# Side-chain swaps in a minibinder against a bacterial thioesterase

The target was a bacterial thioesterase: MSDNKLTSREDYKRFYPITTRWMDNDFFGHINNVNYYSFFDTTINRFLIETGHGPFKDNTKAFYVVHSSCNYISSIAYPKEIEAGLIAKKIGESSVTYGLGIFIKKANTVSAFGEFVHVYVDRLVNKPLPIPQKIRQTLILVLKESTL

The starting minibinder had this sequence: QKTYTFTFSRGQLDMSDEKALKNVERFFKDNGFSDSLMKKYMAKMRAKGGKITFREFLAIFNEAMQEKKAEQ

All structures and outcomes described here were computational predictions, and none came from an assay.

## 1. Binder positions 61 and 65

The swaps p.Phe61Tyr and p.Met65Glu together seemed to help predicted binding relative to the starting design, and the variant became the baseline. In the binder's third helix, Tyr61 rested on target Val34 and Glu65 on target Asn32, as their predecessors had. Both positions accommodated more polar side chains, but the unchanged contacts did not explain the gain.

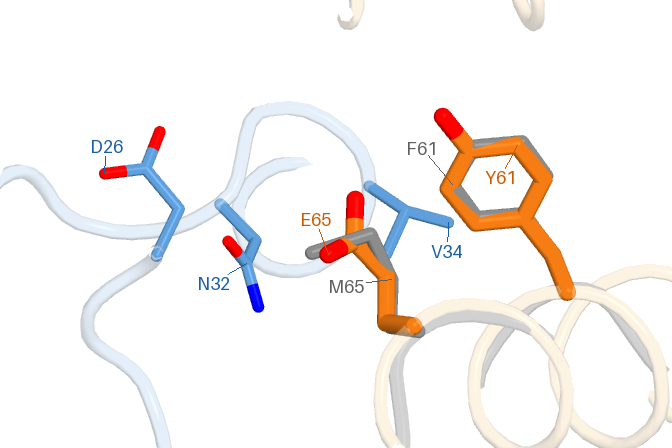
Swaps p.Met65Glu and p.Phe61Tyr near target Asp26, Asn32 and Val34, with old side chains gray, new ones orange and target residues blue. In every panel, a dashed line is a polar contact in that particular model; a bond that most other predictions lack is treated as absent in the text.

## 2. Binder positions 7, 10 and 68

With p.Thr7Tyr, p.Arg10Gly and p.Lys68Met, the modelled binder appeared to bind far less tightly, and the baseline stood. Thr7, in the binder's first strand, had only grazed target Val66 and His67. Loop residue Arg10 had brushed target Tyr64 and Asn126, while Lys68 had no lasting partner. The variant could not be placed reliably, which such marginal contacts left unexplained.

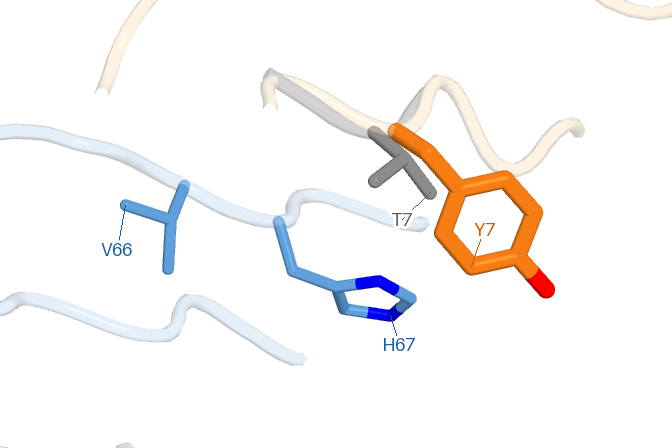
Swap p.Thr7Tyr beside target Val66 and His67, overlaid on the earlier pose.

## 3. Binder positions 27 and 31

The pair p.Phe27Met and p.Asn31Asp was predicted to weaken binding and was dropped. In the binder's first helix, Phe27 had lain against target Asn33, Val34 and Tyr37, and Asn31 had hydrogen-bonded to target Asn33. The variant adopted a different pose, with Met27 touching target Lys127 and Asp31 forming a salt bridge to it. The new charge pair apparently did not make up for leaving the original patch.

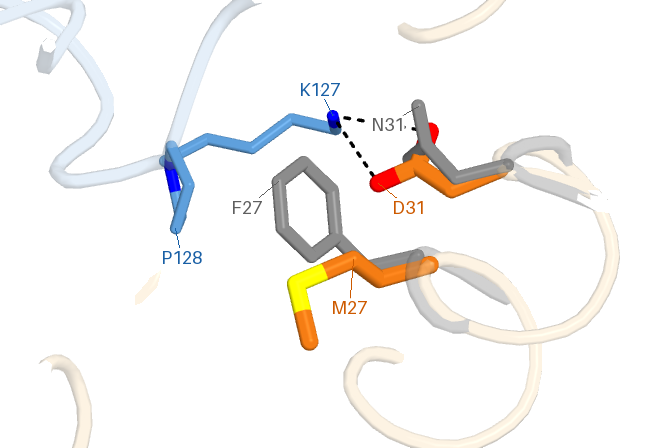
Swaps p.Phe27Met and p.Asn31Asp near target Lys127 and Pro128, with the old binder overlaid on the new pose.

## 4. Binder positions 6 and 69

Combining p.Phe6Met with p.Lys69Ala gave a much looser binder in the prediction, so neither was kept. Binder Phe6 had packed against target Tyr37 while pairing its backbone with target Ser68. Lys69, late in the third helix, had hydrogen-bonded to the target backbone at Met23 and Asn25. No dependable pose emerged, and losing either the aromatic ring or the lysine's amine could have been responsible.

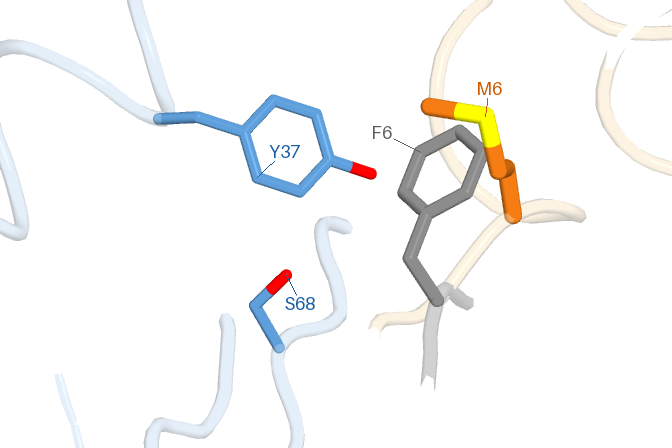
Swap p.Phe6Met beside target Tyr37 and Ser68, overlaid on the earlier pose.

## 5. Binder positions 2, 10 and 62

The swaps p.Lys2Arg, p.Arg10Gly and p.Asn62Lys seemed to help computed binding and were carried forward. Binder Arg2 preserved the backbone pairing with target Tyr72, and Gly10 remained peripheral. Whereas Asn62 had only skimmed target Val34 and Asn35, Lys62 lay against Val34 and hydrogen-bonded to target Ser38. Binder Leu58 also gained contact with target Tyr37. Lysine's hydrocarbon stem and polar tip plausibly suited this mixed surface, although its contribution was not isolated.

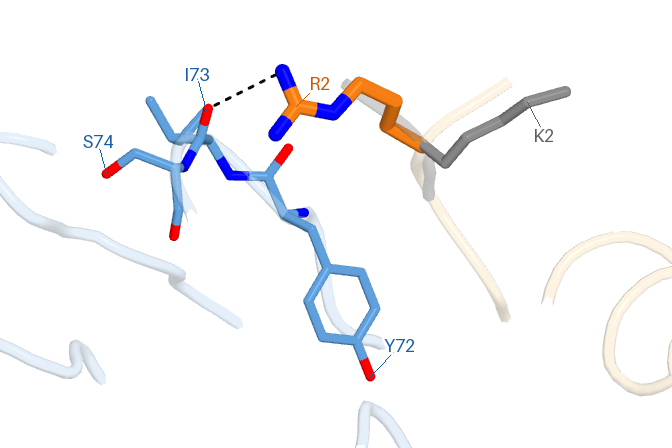
Swap p.Lys2Arg beside target Tyr72, Ile73 and Ser74.

## 6. Binder positions 2, 3 and 8

With p.Arg2Lys, p.Thr3Pro and p.Phe8Met, the binder was expected to bind far less tightly, and the baseline was retained. Binder position 2 lost its pairing with target Tyr72. Pro3 still touched target Asn71 but lacked threonine's hydrogen bond to it. Met8 kept its contacts with target Val65 and Val66, and both it and binder Thr5 reached target His67. Lys2 had paired normally in the starting design, so proline, which lacks a backbone NH, may have frayed the strand.

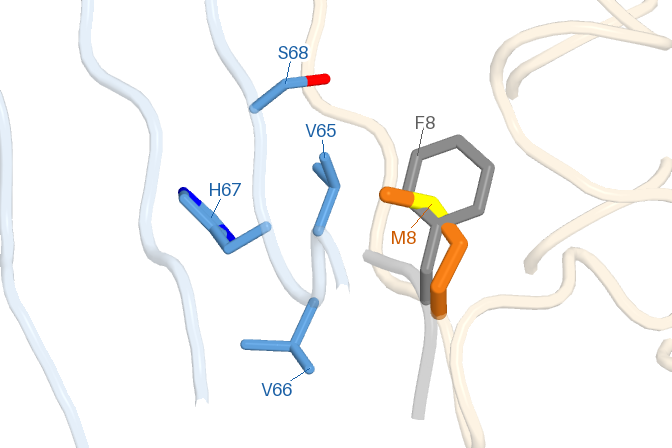
Swap p.Phe8Met beside target Val65, Val66, His67 and Ser68.

## 7. Binder positions 6 and 8

In the computational screen, p.Phe6Gln with p.Phe8Val weakened binding greatly and was set aside. The two rings had projected from the same face of the binder's strand, Phe6 onto target Tyr37 and Phe8 onto target Val65 and Val66. Polar glutamine and short valine presumably could not replace that packing, and the model found no convincing pose.

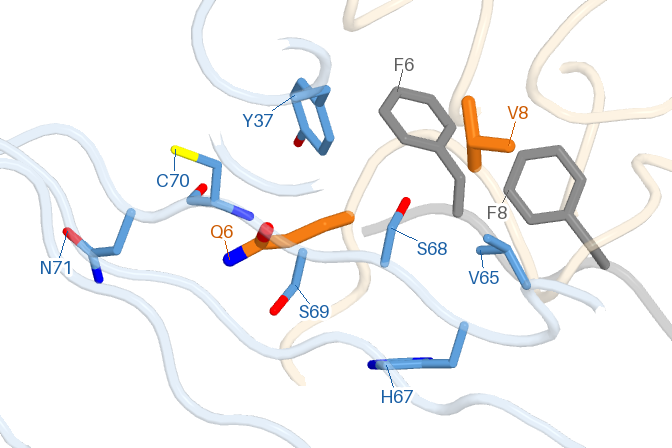
Swaps p.Phe8Val and p.Phe6Gln near target Tyr37, Val65 and His67 to Asn71, overlaid on the earlier pose.

## 8. Binder positions 5 and 69

The swaps p.Thr5Ala and p.Lys69Glu made the predicted complex much looser, leaving the baseline unchanged. Binder Thr5 had rested on target Ser69, while Lys69 had bonded to the target backbone at Met23 and Asn25 and lain against target Asp26. The variant's placement was uncertain. Glutamate could not donate those hydrogen bonds and might have repelled Asp26, though alanine's poorer fit to a strand could also have contributed.

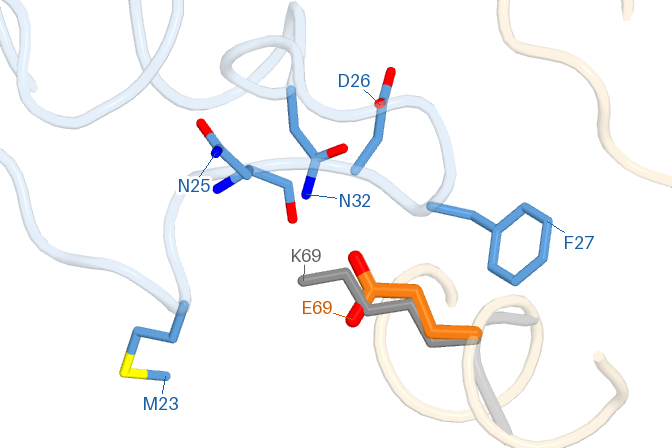
Swap p.Lys69Glu near target Met23, Asn25, Asp26, Phe27 and Asn32, overlaid on the earlier pose.

## 9. Binder positions 8 and 55

The pair p.Phe8Gln and p.Arg55Gln seemed to hurt modelled binding severely and was not adopted. It removed the binder ring that had covered target Val65 and Val66, along with the charge behind the third helix's salt bridge to target Asp41. Neutral, polar glutamine was probably a poor substitute in both roles, and no trustworthy pose resulted.

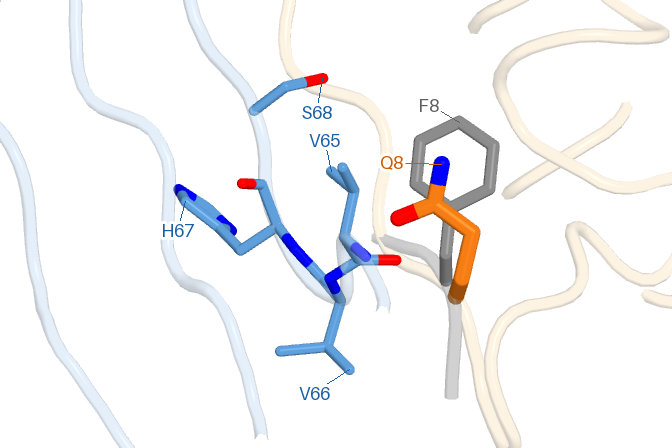
Swap p.Phe8Gln beside target Val65, Val66, His67 and Ser68.

## 10. Binder positions 2, 58 and 62

With p.Arg2Gln, p.Leu58Tyr and p.Lys62Arg, the binder appeared far weaker in the prediction, and the baseline remained. Binder Gln2 still paired with target Tyr72. Tyr58 gave up leucine's contact with target Tyr37, instead meeting target Val34 and Ser38 and hydrogen-bonding to target Asn35. Arg62 lost lysine's bond to Ser38 and barely reached the surface, although binder Glu65 gained a bond to target Asn32. Two larger side chains one helical turn apart may have crowded each other.

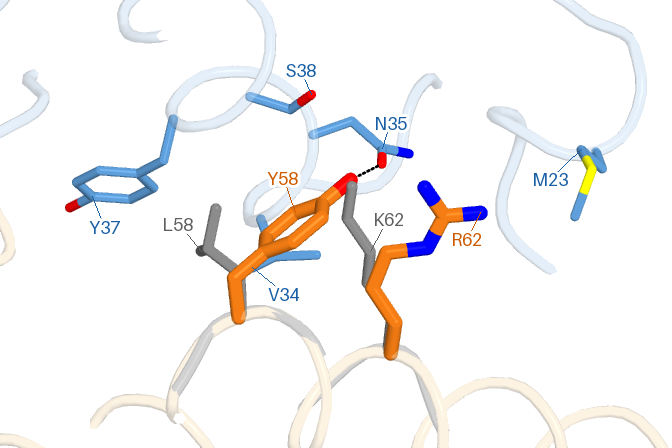
Swaps p.Leu58Tyr and p.Lys62Arg near target Met23, Val34, Asn35, Tyr37 and Ser38.

## 11. Binder positions 31 and 58

Together, p.Asn31Asp and p.Leu58Met were predicted to weaken binding and were discarded. Binder Asp31 kept the hydrogen bond to target Asn33 and added one to its backbone. Met58 touched target Val34 as well as Tyr37 and Ser38, and binder Glu65 bonded to target Asn32. These additions did not explain the loss, but binder Lys62 now lay near target Arg21, suggesting some repulsion between positive charges.

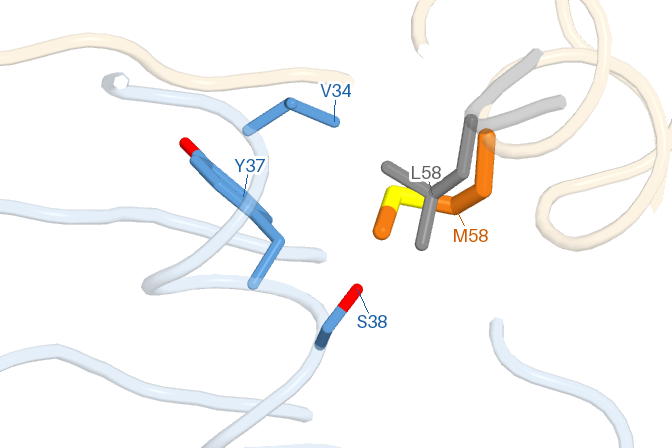
Swap p.Leu58Met beside target Val34, Tyr37 and Ser38.

## 12. Binder positions 2 and 58

The swaps p.Arg2Asn and p.Leu58Ile yielded a tighter binder in the model, which became the baseline. Binder Asn2 paired with target Tyr72 through its backbone, just as arginine had. Ile58 kept target Tyr37 and exchanged target Ser38 for Val34. Its compact, branched shape may have fitted that hydrophobic patch better than leucine or flexible methionine, although Asn2 could have shared the credit.

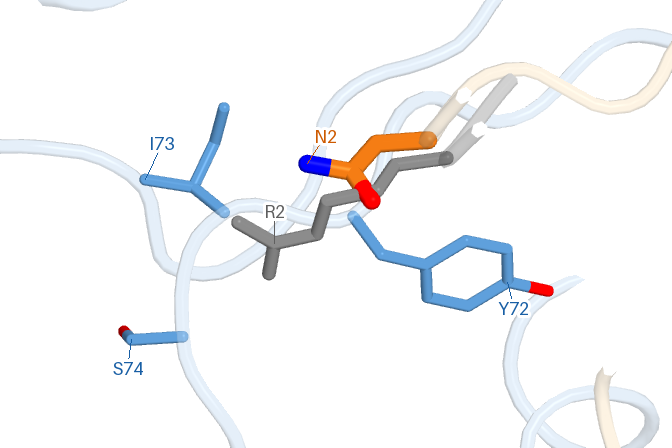
Swap p.Arg2Asn beside target Tyr72, Ile73 and Ser74.

## 13. Binder positions 10 and 61

Adding p.Gly10Ala and p.Tyr61Trp seemed to hurt predicted binding badly, so both were left behind. Binder Gly10 had scarcely contacted target Tyr64, while Tyr61 had rested on target Val34. The variant had no reliable pose. Since the loop had earlier accommodated arginine, tryptophan's bulk was the likelier cause, though this remained an inference.

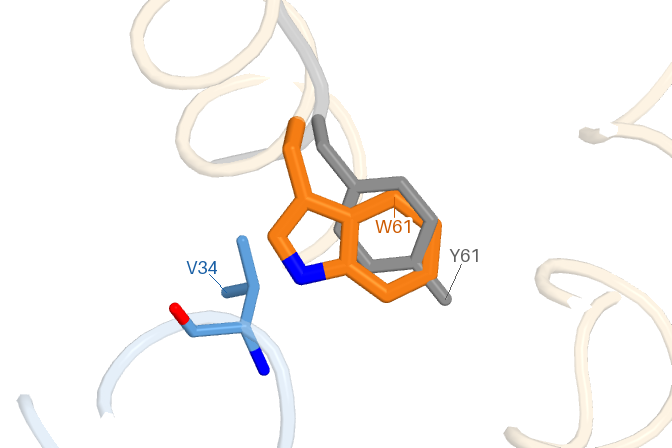
Swap p.Tyr61Trp beside target Val34, overlaid on the earlier pose.

## 14. Binder positions 8 and 39

With p.Phe8Tyr and p.Lys39Glu, the binder was expected to bind more tightly, and both swaps entered the baseline. Tyr8 retained its contacts with target Val65 and Val66, extended over target His67 and Ser68, and hydrogen-bonded to Ser68. Binder Gln66 also gained a bond to the backbone of target Met23. Position 39, in the binder's second helix, made no persistent contact before or after. Adding a hydroxyl while keeping the ring was therefore the more plausible source of the gain.

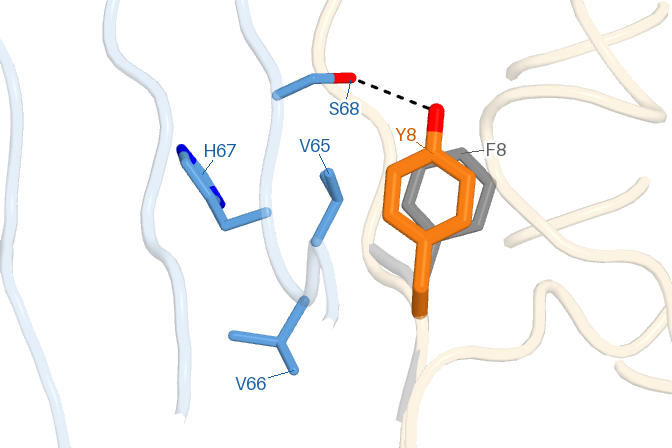
Swap p.Phe8Tyr beside target Val65, Val66, His67 and Ser68.

## 15. Binder positions 55 and 58

The computation indicated that p.Arg55Gln with p.Ile58Thr weakened binding, and the baseline held. Binder Gln55 only brushed target Asp41, where arginine had formed a salt bridge. The smaller, more polar Thr58 kept target Val34 but lost target Tyr37, and binder Phe54 lost contact with target Ser68. Both charge pairing and hydrophobic packing were reduced, and either could have accounted for the decline.

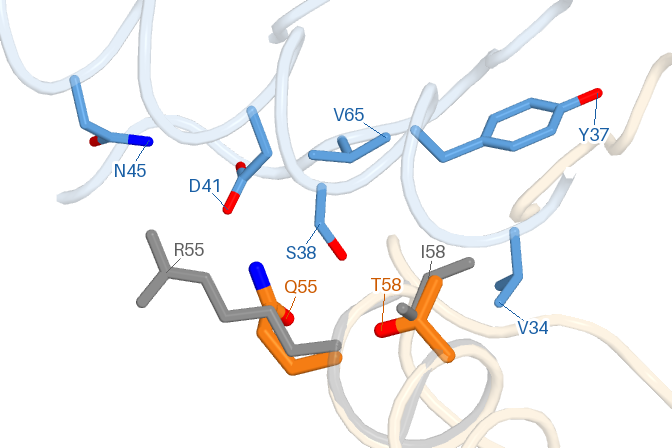
Swaps p.Ile58Thr and p.Arg55Gln near target Val34, Tyr37, Ser38, Asp41, Asn45 and Val65.

## 16. Binder positions 4 and 6

The swaps p.Tyr4Lys and p.Phe6Tyr produced a far looser predicted binder and were rejected. Binder Tyr4 had lain against target Tyr72, with its backbone bonded to target Cys70 and Tyr37, while Phe6 had packed against Tyr37. The model could not settle on a pose. Lysine removed an aromatic surface, and the added hydroxyl at position 6 may have lacked room or a partner.

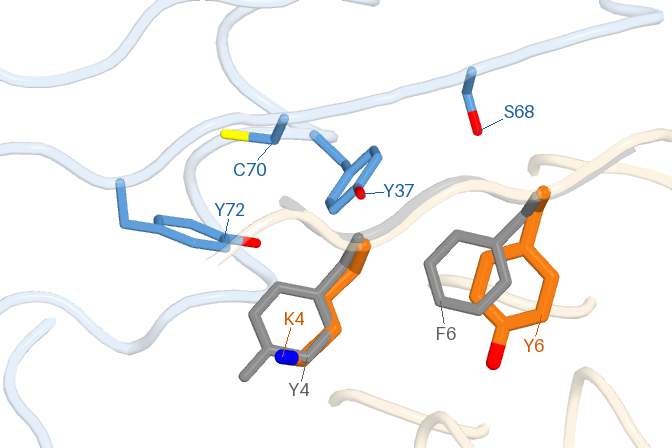
Swaps p.Tyr4Lys and p.Phe6Tyr near target Tyr37, Ser68, Cys70 and Tyr72, overlaid on the earlier pose.

## 17. Binder positions 55 and 62

The pair p.Arg55Met and p.Lys62Arg seemed to hurt computed binding and was not retained. Uncharged Met55 could not maintain the salt bridge to target Asp41. Binder Arg62 hydrogen-bonded to target Asn35 and Ser38, but lost its packing against target Val34 and approached the like-charged target Arg21. Binder Phe54 again lost target Ser68, while Asn2 added a bond to the backbone of target Tyr72. The less favorable charge arrangement probably outweighed the new hydrogen bonds.

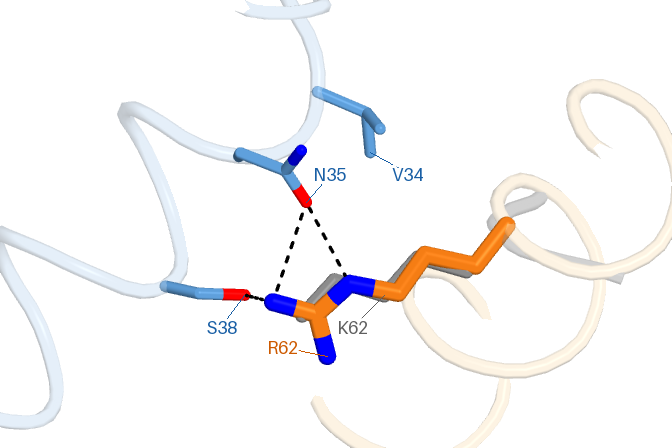
Swap p.Lys62Arg beside target Val34, Asn35 and Ser38.

## 18. Binder positions 4, 65 and 66

With p.Tyr4Phe, p.Glu65Leu and p.Gln66Arg, the modelled binder appeared to bind less tightly, and the baseline was kept. Binder Phe4 reproduced tyrosine's contacts and Leu65 still rested on target Asn32, but Arg66 lost glutamine's bond to the backbone of target Met23. Binder Asn31 shifted its hydrogen bond from target Asn33 to Asn32, while Tyr8 lost target His67 and Phe54 lost target Ser68. The cost may have been spread across these changes.

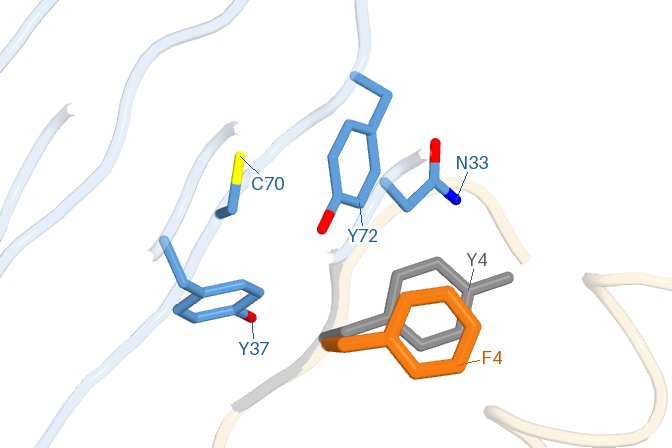
Swap p.Tyr4Phe near target Asn33, Tyr37, Cys70 and Tyr72.

## What the predictions favored

The best design came from trial 14, had a confidently modelled interface and was predicted to bind far better than the start. Its sequence was: QNTYTFTYSGGQLDMSDEKALKNVERFFKDNGFSDSLMEKYMAKMRAKGGKITFREFIAIYKEAEQEKKAEQ

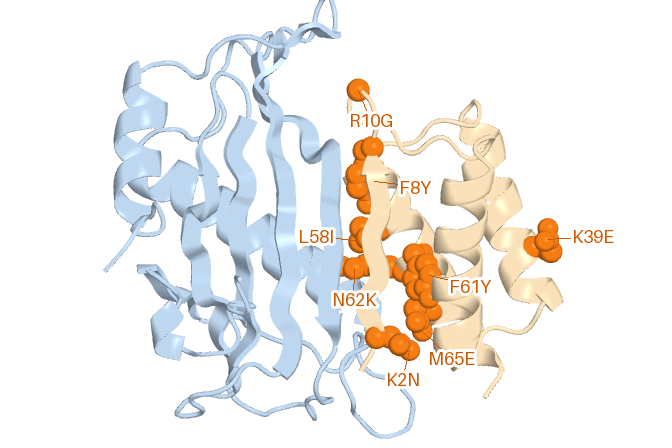
The final complex, with the target pale blue, the binder pale orange and side chains differing from the start as orange spheres.

Because swaps always came in groups, individual preferences remained inferences. The predictions favored an intact binder strand, pairing positions 2, 4, 6 and 8 with target Tyr72, Cys70, Ser68 and Val66. Position 2 accepted several side chains, whereas the others appeared to need aromatic rings: Tyr4, Phe6 and Tyr8, whose hydroxyl could reach target Ser68.

Around target Val34 and Tyr37, the models favored hydrophobic cover from binder Phe27, Ile58, Tyr61 and the never-varied Phe54. Polar contacts completed the interface, with binder Arg55 meeting target Asp41, Lys62 meeting Ser38, Asn31 meeting Asn33, and Gln66 and Lys69 bonding to the target backbone at Met23 and Asn25.

The predictions argued against proline in the strand, loss of its rings, very bulky residues at binder positions 58 and 61, aspartate at 31, arginine at 62 near target Arg21, and removal of the positive charge at 55 or 69.